Q: The target is prefoldin subunit beta from Archaea, and the binder is a nanobody, with both chains numbered straight through from their first residue.
Target sequence: MDNIPPKVQNQIAQFQQLTQQIQMVTTQKIQLEAQGKELDRTVQELEKAPEDSAVFKNVGTLLVQVKDRQSLVTELKEQKETVEVRVKTLERQDKHLRERHQTLQSQITQALQGGSAKASDEDSN
Starting nanobody: EVQLVESGGGLVQPGGSLRLSCAASGGTIYNSLTGWFRQAPGKEREFVAAINVPAGFRAYADSVKGRFTISADNSKNTAYLQMNSLKPEDTAVYYCAKLNRRWHYDWGQGTLVTVSS

Modelled complex:
């Protein structure tokens, strides 16, 4: 009990890495979901706008007038589909990371419980 | 070298609650594994709970899972063990422990928890 085995030391480090990876995947997923909602809103507003309305889009730092509204709607819908595919990929990755995280949690906990059963008890130092 | 001082032990009825504190000095508890162990009379010392805040790690012995909660407050350099739904089997001296750079535990002196009618 006086020291922790090198295997357990490595498991704690791996657990920290998994925690960070889960946080990154979660953040990426939230950002993509927000992008998808904005794409939906943009398409909805384009479909509501009068046909003679001027429509502009950002191209880098420039604001450029859109001449072909229907082509823009098609483009936005394709971007939405791409976002949806990426979200599903992140969902699968998140599931796998959390499964490994739970397994490692159990392994570390079991090692800590097993180590206490072998503890050497020193009364004074 | 870190020094650990436990407090919060006492006598409580079954079903009751206690909160143990482990105040550290001479070093921080934030950057390493810190935990609680207990030793009942005539028994070996056993693991209760551990926390490593930077790693996002918390662990509990099977016998206390769902009833005990470990936490830490870096600003106070203190770890806590909230013990709920206490049972006579939880009667023990509770020790705070911190894993040092040589991967050995530094131990406190212990605080007695007695759960009895």
């Amino acid at each position: 009990m006086d020291n922790i085995p090198p295997k357990v030391q490595n498991q704690i480090a791996q657990f920290q890495q998994l925690t960070q990876q889960i946080q990154m995947v979660t953040t990426q997923k939230i950002q993509l979901e927000a992008q998808g909602k904005e794409l939906d809103r943009t398409v909805q507003e384009l479909e509501k706008a009068p046909e003679d309305s001027a429509v502009f889009k950002n191209v880098g730092t420039l604001l450029v007038q859109v001449k072909d509204r229907q082509s823009l709607v098609t483009e936005l819908k394709e971007q939405k589909e791409t976002v949806e595919v990426r979200v599903k990929t992140l969902e699968r990755q998140d599931k796998h990371l959390r499964e490994r995280h739970q397994t490692l949690q159990s392994q570390i906990t079991q090692a800590l419980q097993g180590g206490s059963a072998k503890a050497s008890d020193e009364d004074s130092n | 070298e870190v020094q650990l001082v436990e407090s919060g032990g006492g006598l409580v009825q079954p079903g009751g609650s206690l909160r143990l504190s482990c105040a550290a000095s001479g070093g921080t508890i934030y950057n390493s594994l810190t935990g609680w162990f207990r030793q009942a009379p005539g028994k070996e010392r056993e693991f209760v709970a551990a926390i490593n805040v930077p790693a996002g790690f918390r662990a509990y012995a099977d016998s206390v899972k769902g009833r005990f909660t470990i936490s830490a407050d870096n600003s106070k350099n203190t770890a806590y063990l909230q013990m709920n739904s206490l049972k006579p089997e939880d009667t023990a001296v509770y020790y705070c422990a911190k894993l040092n750079r040589r991967w050995h535990y530094d131990w406190g002196q212990g605080t007695l928890v007695t759960v009895s009618s």
The structures and the effects on binding are both a model's computed estimates, not measurements. The first mutant carries two swaps, A55N and L99Y. In the starting design, A55 in CDR2 lies against the target's Q16 and its backbone hydrogen-bonds to T19, while L99 in CDR3 rests on the target's I4. What happens?

A: The pair is predicted to be strongly damaging, so the starting design remains the current lead. The model finds no reliable placement for N55 or Y99. Both new side chains are larger and more polar than the old ones, which may suit these contacts poorly, but the two effects can't be separated.

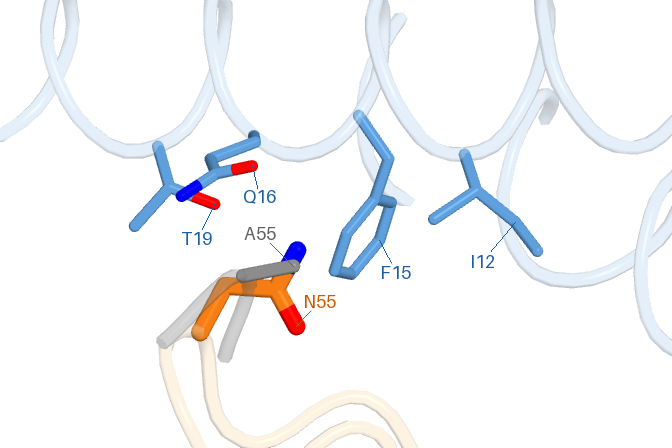
A55N, with the old side chain in gray, the new one in orange and the target's I12, F15, Q16 and T19 in blue. These views use one predicted model apiece and draw its polar contacts as dashes; the text goes by what most predictions agree on, which may be fewer bonds.

Q: What if the same two positions take aromatic residues instead, A55W and L99F?

A: This mutant is predicted to be tolerated: affinity comes out about level, and the current lead stays. W55 reaches the target's I12, F15 and Q16 and keeps the backbone hydrogen bond to T19, while F99 still sits on I4. The extra aromatic surface apparently brings no net gain.

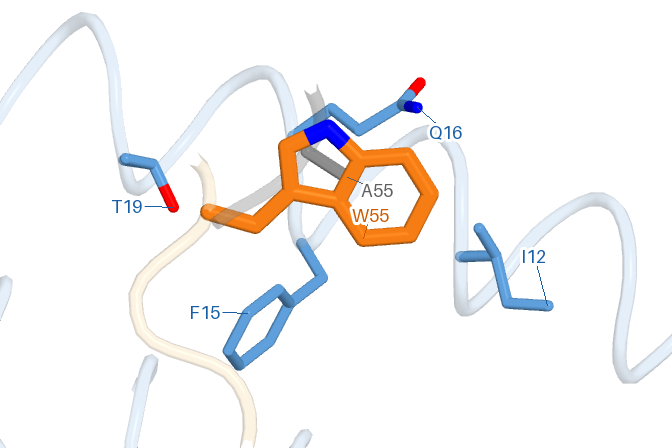
A55W beside the target's I12, F15, Q16 and T19.

Q: Next come A50V and P54A, both in CDR2. A50 only grazes the target's L112, and P54 has no lasting contact. Does either matter?

A: Together they make almost no difference to predicted affinity, and neither is carried forward. V50 still only grazes L112. A54 gains a backbone hydrogen bond to the target's Q16, and the unchanged L33 now also meets I12. Why these additions don't help isn't clear from the contacts.

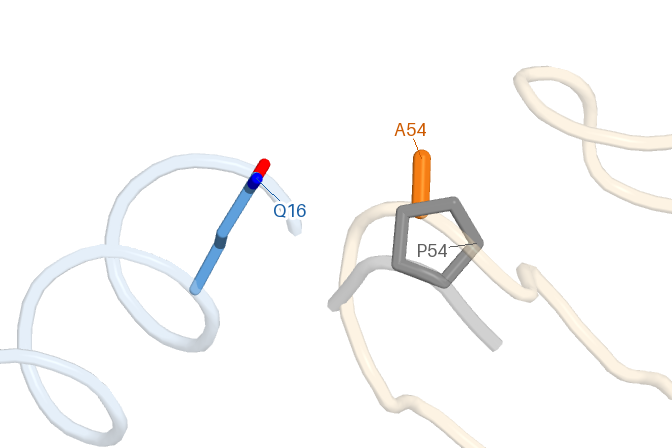
P54A near the target's Q16.

Q: Now a triple mutant: A59Y, L99M and H104K. A59 touches the target's T109, L99 sits on I4, and H104 lies against D2 and N3.

A: Predicted affinity is far lower, and the current lead is kept. None of the three new side chains settles into a dependable position. Tyrosine is much bulkier than alanine, so crowding at 59 is a plausible contributor, but the mutant doesn't show which swap is to blame.

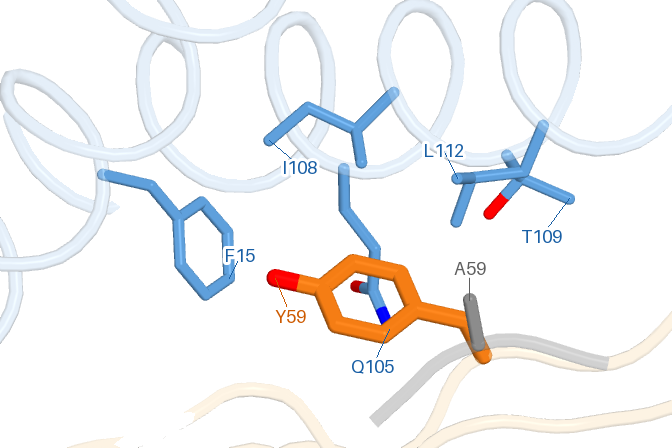
A59Y among the target's F15, Q105, I108, T109 and L112.

Q: And L33Q, R58F and A59P? L33 in CDR1 rests on the target's L112, R58 makes a backbone hydrogen bond to Q105, and A59 touches T109.

A: The combination is computed to be unfavorable, so it is dropped. The model can't place any of the three new residues with confidence. Putting polar glutamine where leucine met a leucine may be part of the problem, though the other two swaps could matter as much.

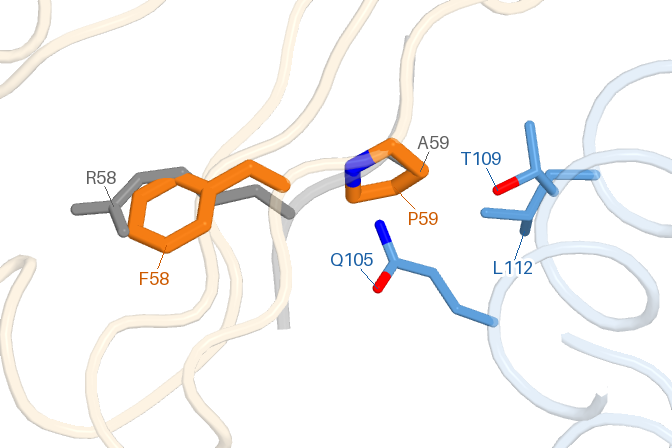
A59P and R58F near the target's Q105, T109 and L112.

Q: Position 55 changes again, this time as A55V, joined by Y105K. Y105 in CDR3 pairs backbone to backbone with the target's D2.

A: Predicted affinity is lower, and the current lead is unchanged. Neither V55 nor K105 has a trustworthy placement. Lysine's charge would look helpful beside acidic D2, yet the contacts don't explain why this pair falls short.

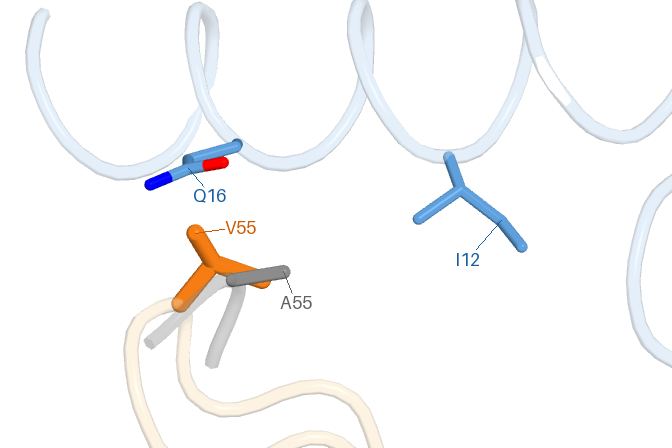
A55V, laid onto the earlier design's pose, with the target's I12 and Q16.

Q: Consider A55Y, G56W and W103M together. G56 just brushes the target's F15. W103 hydrogen-bonds to Q9, lies against it, and pairs backbone to backbone with I4.

A: These swaps are predicted to be severely damaging, and the current lead holds. All three new residues lack a convincing position. Methionine has neither tryptophan's aromatic ring nor its ring N–H, so losing W103 is a likely factor, but not an isolated one.

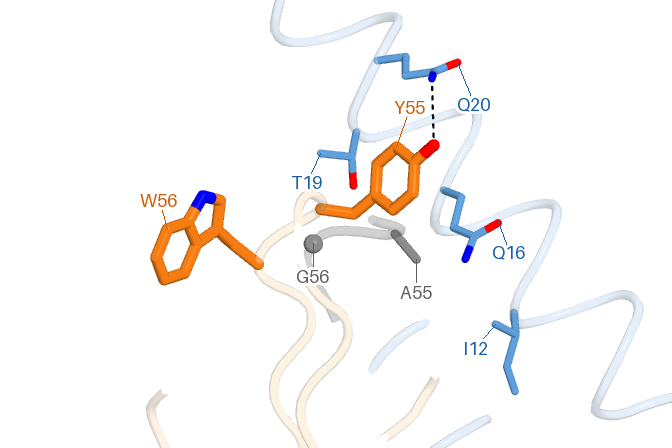
A55Y and G56W around the target's I12, Q16, T19 and Q20.

Q: P54A returns, now paired with A55S. What does serine do at 55?

A: This mutant is predicted to be advantageous and becomes the current lead. S55 touches the target's F15 as well as Q16 and keeps its backbone hydrogen bond to T19, while A54 makes no lasting contact. Serine is small and mildly polar, which probably fits this spot. P54A was neutral alongside A50V, so the gain leans toward S55 without being proven to come from it.

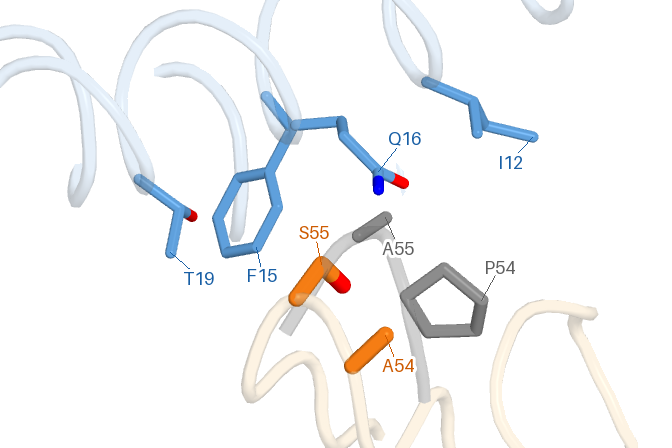
A55S and P54A near the target's I12, F15, Q16 and T19.

Q: Starting from that lead, try A54I with F57W. A54 is free of the target, but F57 sits among F15, Q105, I108 and L112.

A: Predicted affinity drops sharply, and the current lead stays. Neither new side chain is placed reliably. Tryptophan is larger than phenylalanine and may overfill the site, though A54I could share the blame.

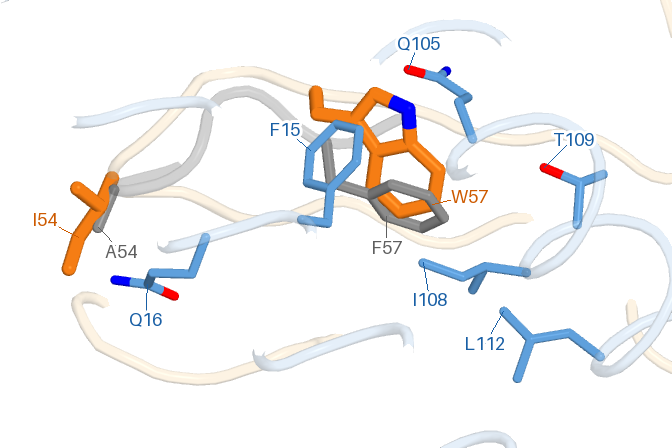
F57W and A54I, laid onto the earlier design's pose, with the target's F15, Q16, Q105, I108, T109 and L112.

Q: Then what about a smaller residue there, F57L, together with R102G? R102 in CDR3 has no lasting target contact.

A: That is also computed to be highly unfavorable, so nothing is carried forward. The model has no dependable position for L57 or G102. Leucine is greasy but not aromatic, which suggests that oiliness alone may not replace F57. Glycine's added flexibility at 102 could matter too.

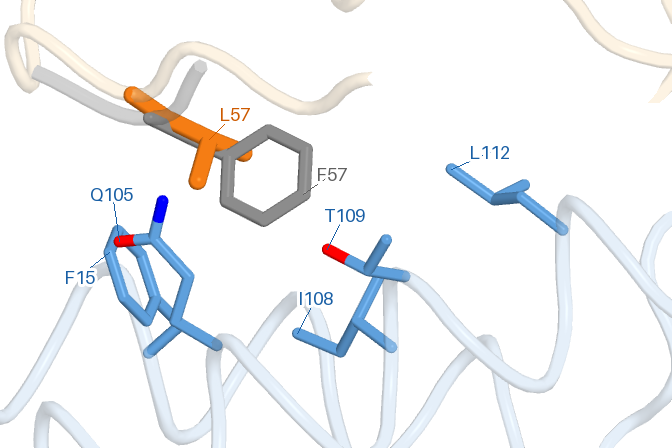
F57L, laid onto the earlier design's pose, with the target's F15, Q105, I108, T109 and L112.

Q: G56W comes back, this time with R58T. G56 still only brushes F15, and R58 offers its backbone hydrogen bond to Q105.

A: Predicted affinity is higher, and this mutant is the new current lead. W56 covers the target's T19, I22, Q23 and H101, and T58 retains the backbone bond to Q105. The broad aromatic surface of W56 is the likelier source of the gain, since residue 58 keeps the same listed contact, but the swaps weren't tested apart.

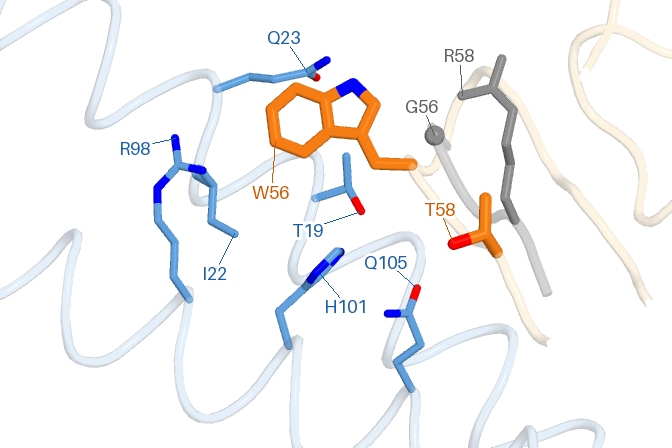
G56W and R58T near the target's T19, I22, Q23, R98, H101 and Q105.

Q: Next are L33F and Y105L. L33 rests on L112, and in the current lead Y105 lies against I4.

A: The effect is predicted to be neutral, so the current lead stands. F33 moves to I12 and Q16, while L105 meets M1 and I4 and pairs by backbone with D2. Elsewhere, S55 loses Q16, F57 loses L112 and W103 loses I4. Those gains and losses may roughly cancel.

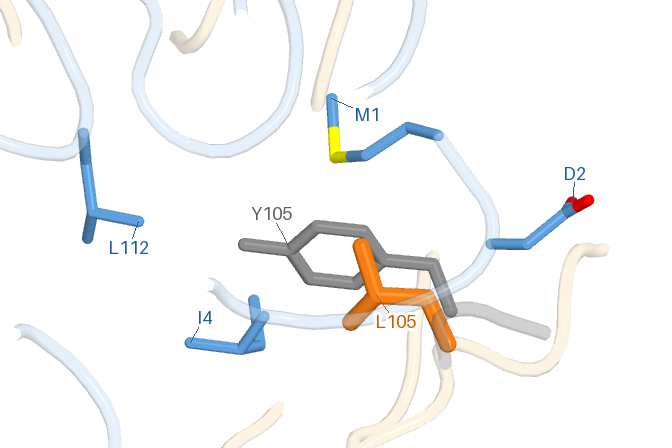
Y105L near the target's M1, D2, I4 and L112.

Q: What do F57I, A59G and Y105P do? Their old contacts are F57 with F15, Q105, I108 and L112; A59 with T109; and Y105 with I4.

A: They are predicted to be very damaging as a set, and the lead doesn't change. No confident position emerges for any of the three. Isoleucine, like leucine before it, lacks an aromatic ring, and rigid proline may also disturb CDR3.

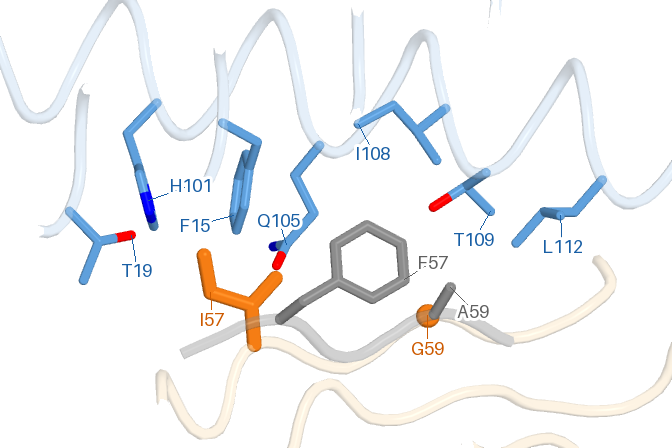
F57I and A59G, laid onto the earlier design's pose, with the target's F15, T19, H101, Q105, I108, T109 and L112.

Q: Now S55R, F57H and T58G. S55 touches F15 and Q16, with backbone hydrogen bonds to T19 and H101; F57 keeps its cluster; T58 bonds to Q105 through its backbone.

A: Predicted affinity is much lower, and the current lead is retained. The new residues have no settled placement. Arginine is long and charged where a small serine fitted, and histidine is more polar than phenylalanine. Either could contribute.

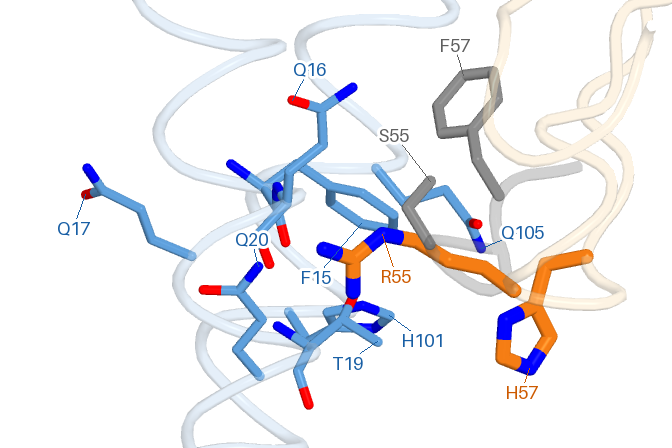
F57H and S55R, laid onto the earlier design's pose, with the target's F15, Q16, Q17, T19, Q20, H101 and Q105.

Q: The next mutant is A59S, L99S and W103Q. A59 touches T109 and L99 sits on I4. W103 spans I4, Q9 and I12, with a hydrogen bond to Q9 and a backbone pairing with I4.

A: It is computed to be strongly unfavorable, and the lead survives. S59 hydrogen-bonds to T109, but S99 hardly meets I4. Q103 keeps the backbone pairing and touches Q9, yet loses I4 and I12 as side-chain partners. L33 gains I12, and W56 loses I22. The likely cost is greasy and aromatic contact around I4.

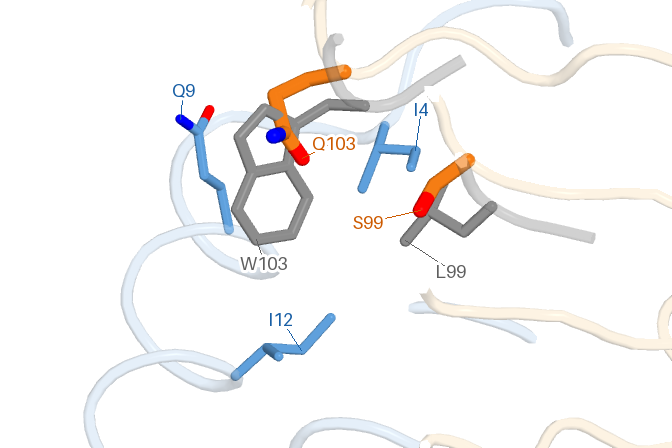
W103Q and L99S near the target's I4, Q9 and I12.

Q: And A59G, H104K and Y105F? A59 touches T109, H104 contacts and hydrogen-bonds to N3, and Y105 lies on I4.

A: This mutant is predicted to be advantageous and takes over as the current lead. K104 reaches D2 and N3, and F105 stays on I4, while G59 scarcely meets T109. L33 and F57 both lose L112. Lysine's positive charge near acidic D2 may help, but no single swap can claim the gain.

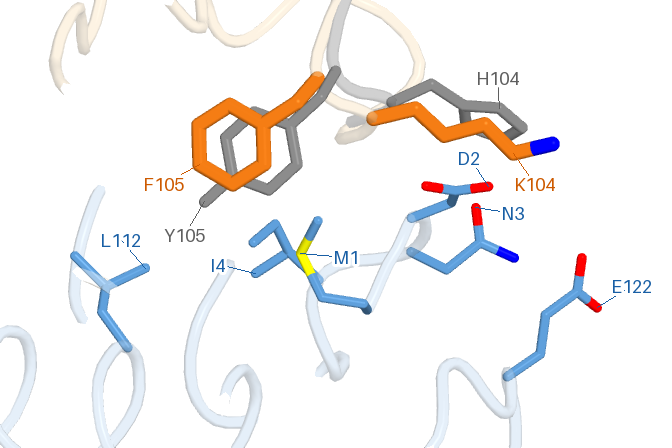
Y105F and H104K near the target's M1, D2, N3, I4, L112 and E122.

Q: Which design is best overall, then?

A: It is that last mutant, carrying P54A, A55S, G56W, R58T, A59G, H104K and Y105F. Its predicted affinity is far higher than the starting design's.
Final nanobody: EVQLVESGGGLVQPGGSLRLSCAASGGTIYNSLTGWFRQAPGKEREFVAAINVASWFTGYADSVKGRFTISADNSKNTAYLQMNSLKPEDTAVYYCAKLNRRWKFDWGQGTLVTVSS

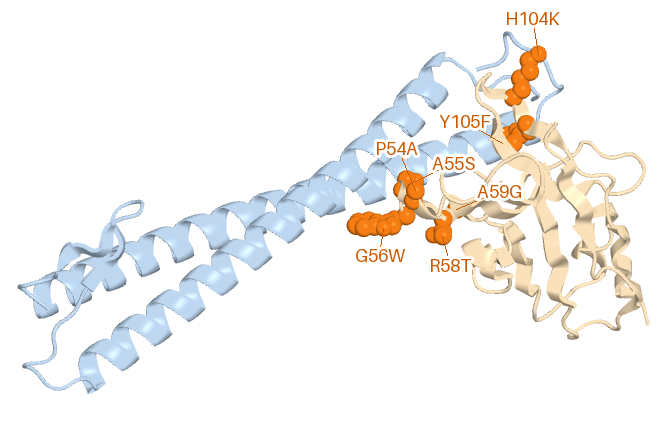
The whole final complex, with the target in pale blue, the binder in pale orange and the side chains that differ from the start as orange spheres.

Q: What does this target want from a binder?

A: The predictions favor three areas of contact. In CDR2, keep F57 against F15, Q105 and I108: tryptophan, leucine, isoleucine and histidine all appeared in much weaker mutants, though never alone. Position 55 favors small serine. Tryptophan was tolerated there, while asparagine, valine, tyrosine and arginine came in losing combinations. At 56, tryptophan offers broad contact with T19, I22, Q23 and H101, but it also appeared in a poor mutant, so its surroundings matter.

In CDR3, W103 should stay aromatic to cover I4, Q9 and I12, as both replacements came in far weaker mutants. Position 99 wants a greasy side chain for I4: leucine works and phenylalanine was tolerated, whereas serine, tyrosine and methionine came in losing sets. Position 105 accepts phenylalanine or leucine, while lysine and proline look risky. Lysine at 104 can sit by D2 and N3, but it has been in both a winning and a losing mutant.

The third area is the framework, where F37, F47, A61 and D62 contact L112, Q113 and S116. None of these was varied, so keeping them is the cautious choice. At 59, small residues look safer than tyrosine or proline, though even glycine's record is mixed. At 58, threonine is compatible with the backbone bond to Q105. Since most swaps came in groups, these are leanings rather than rules.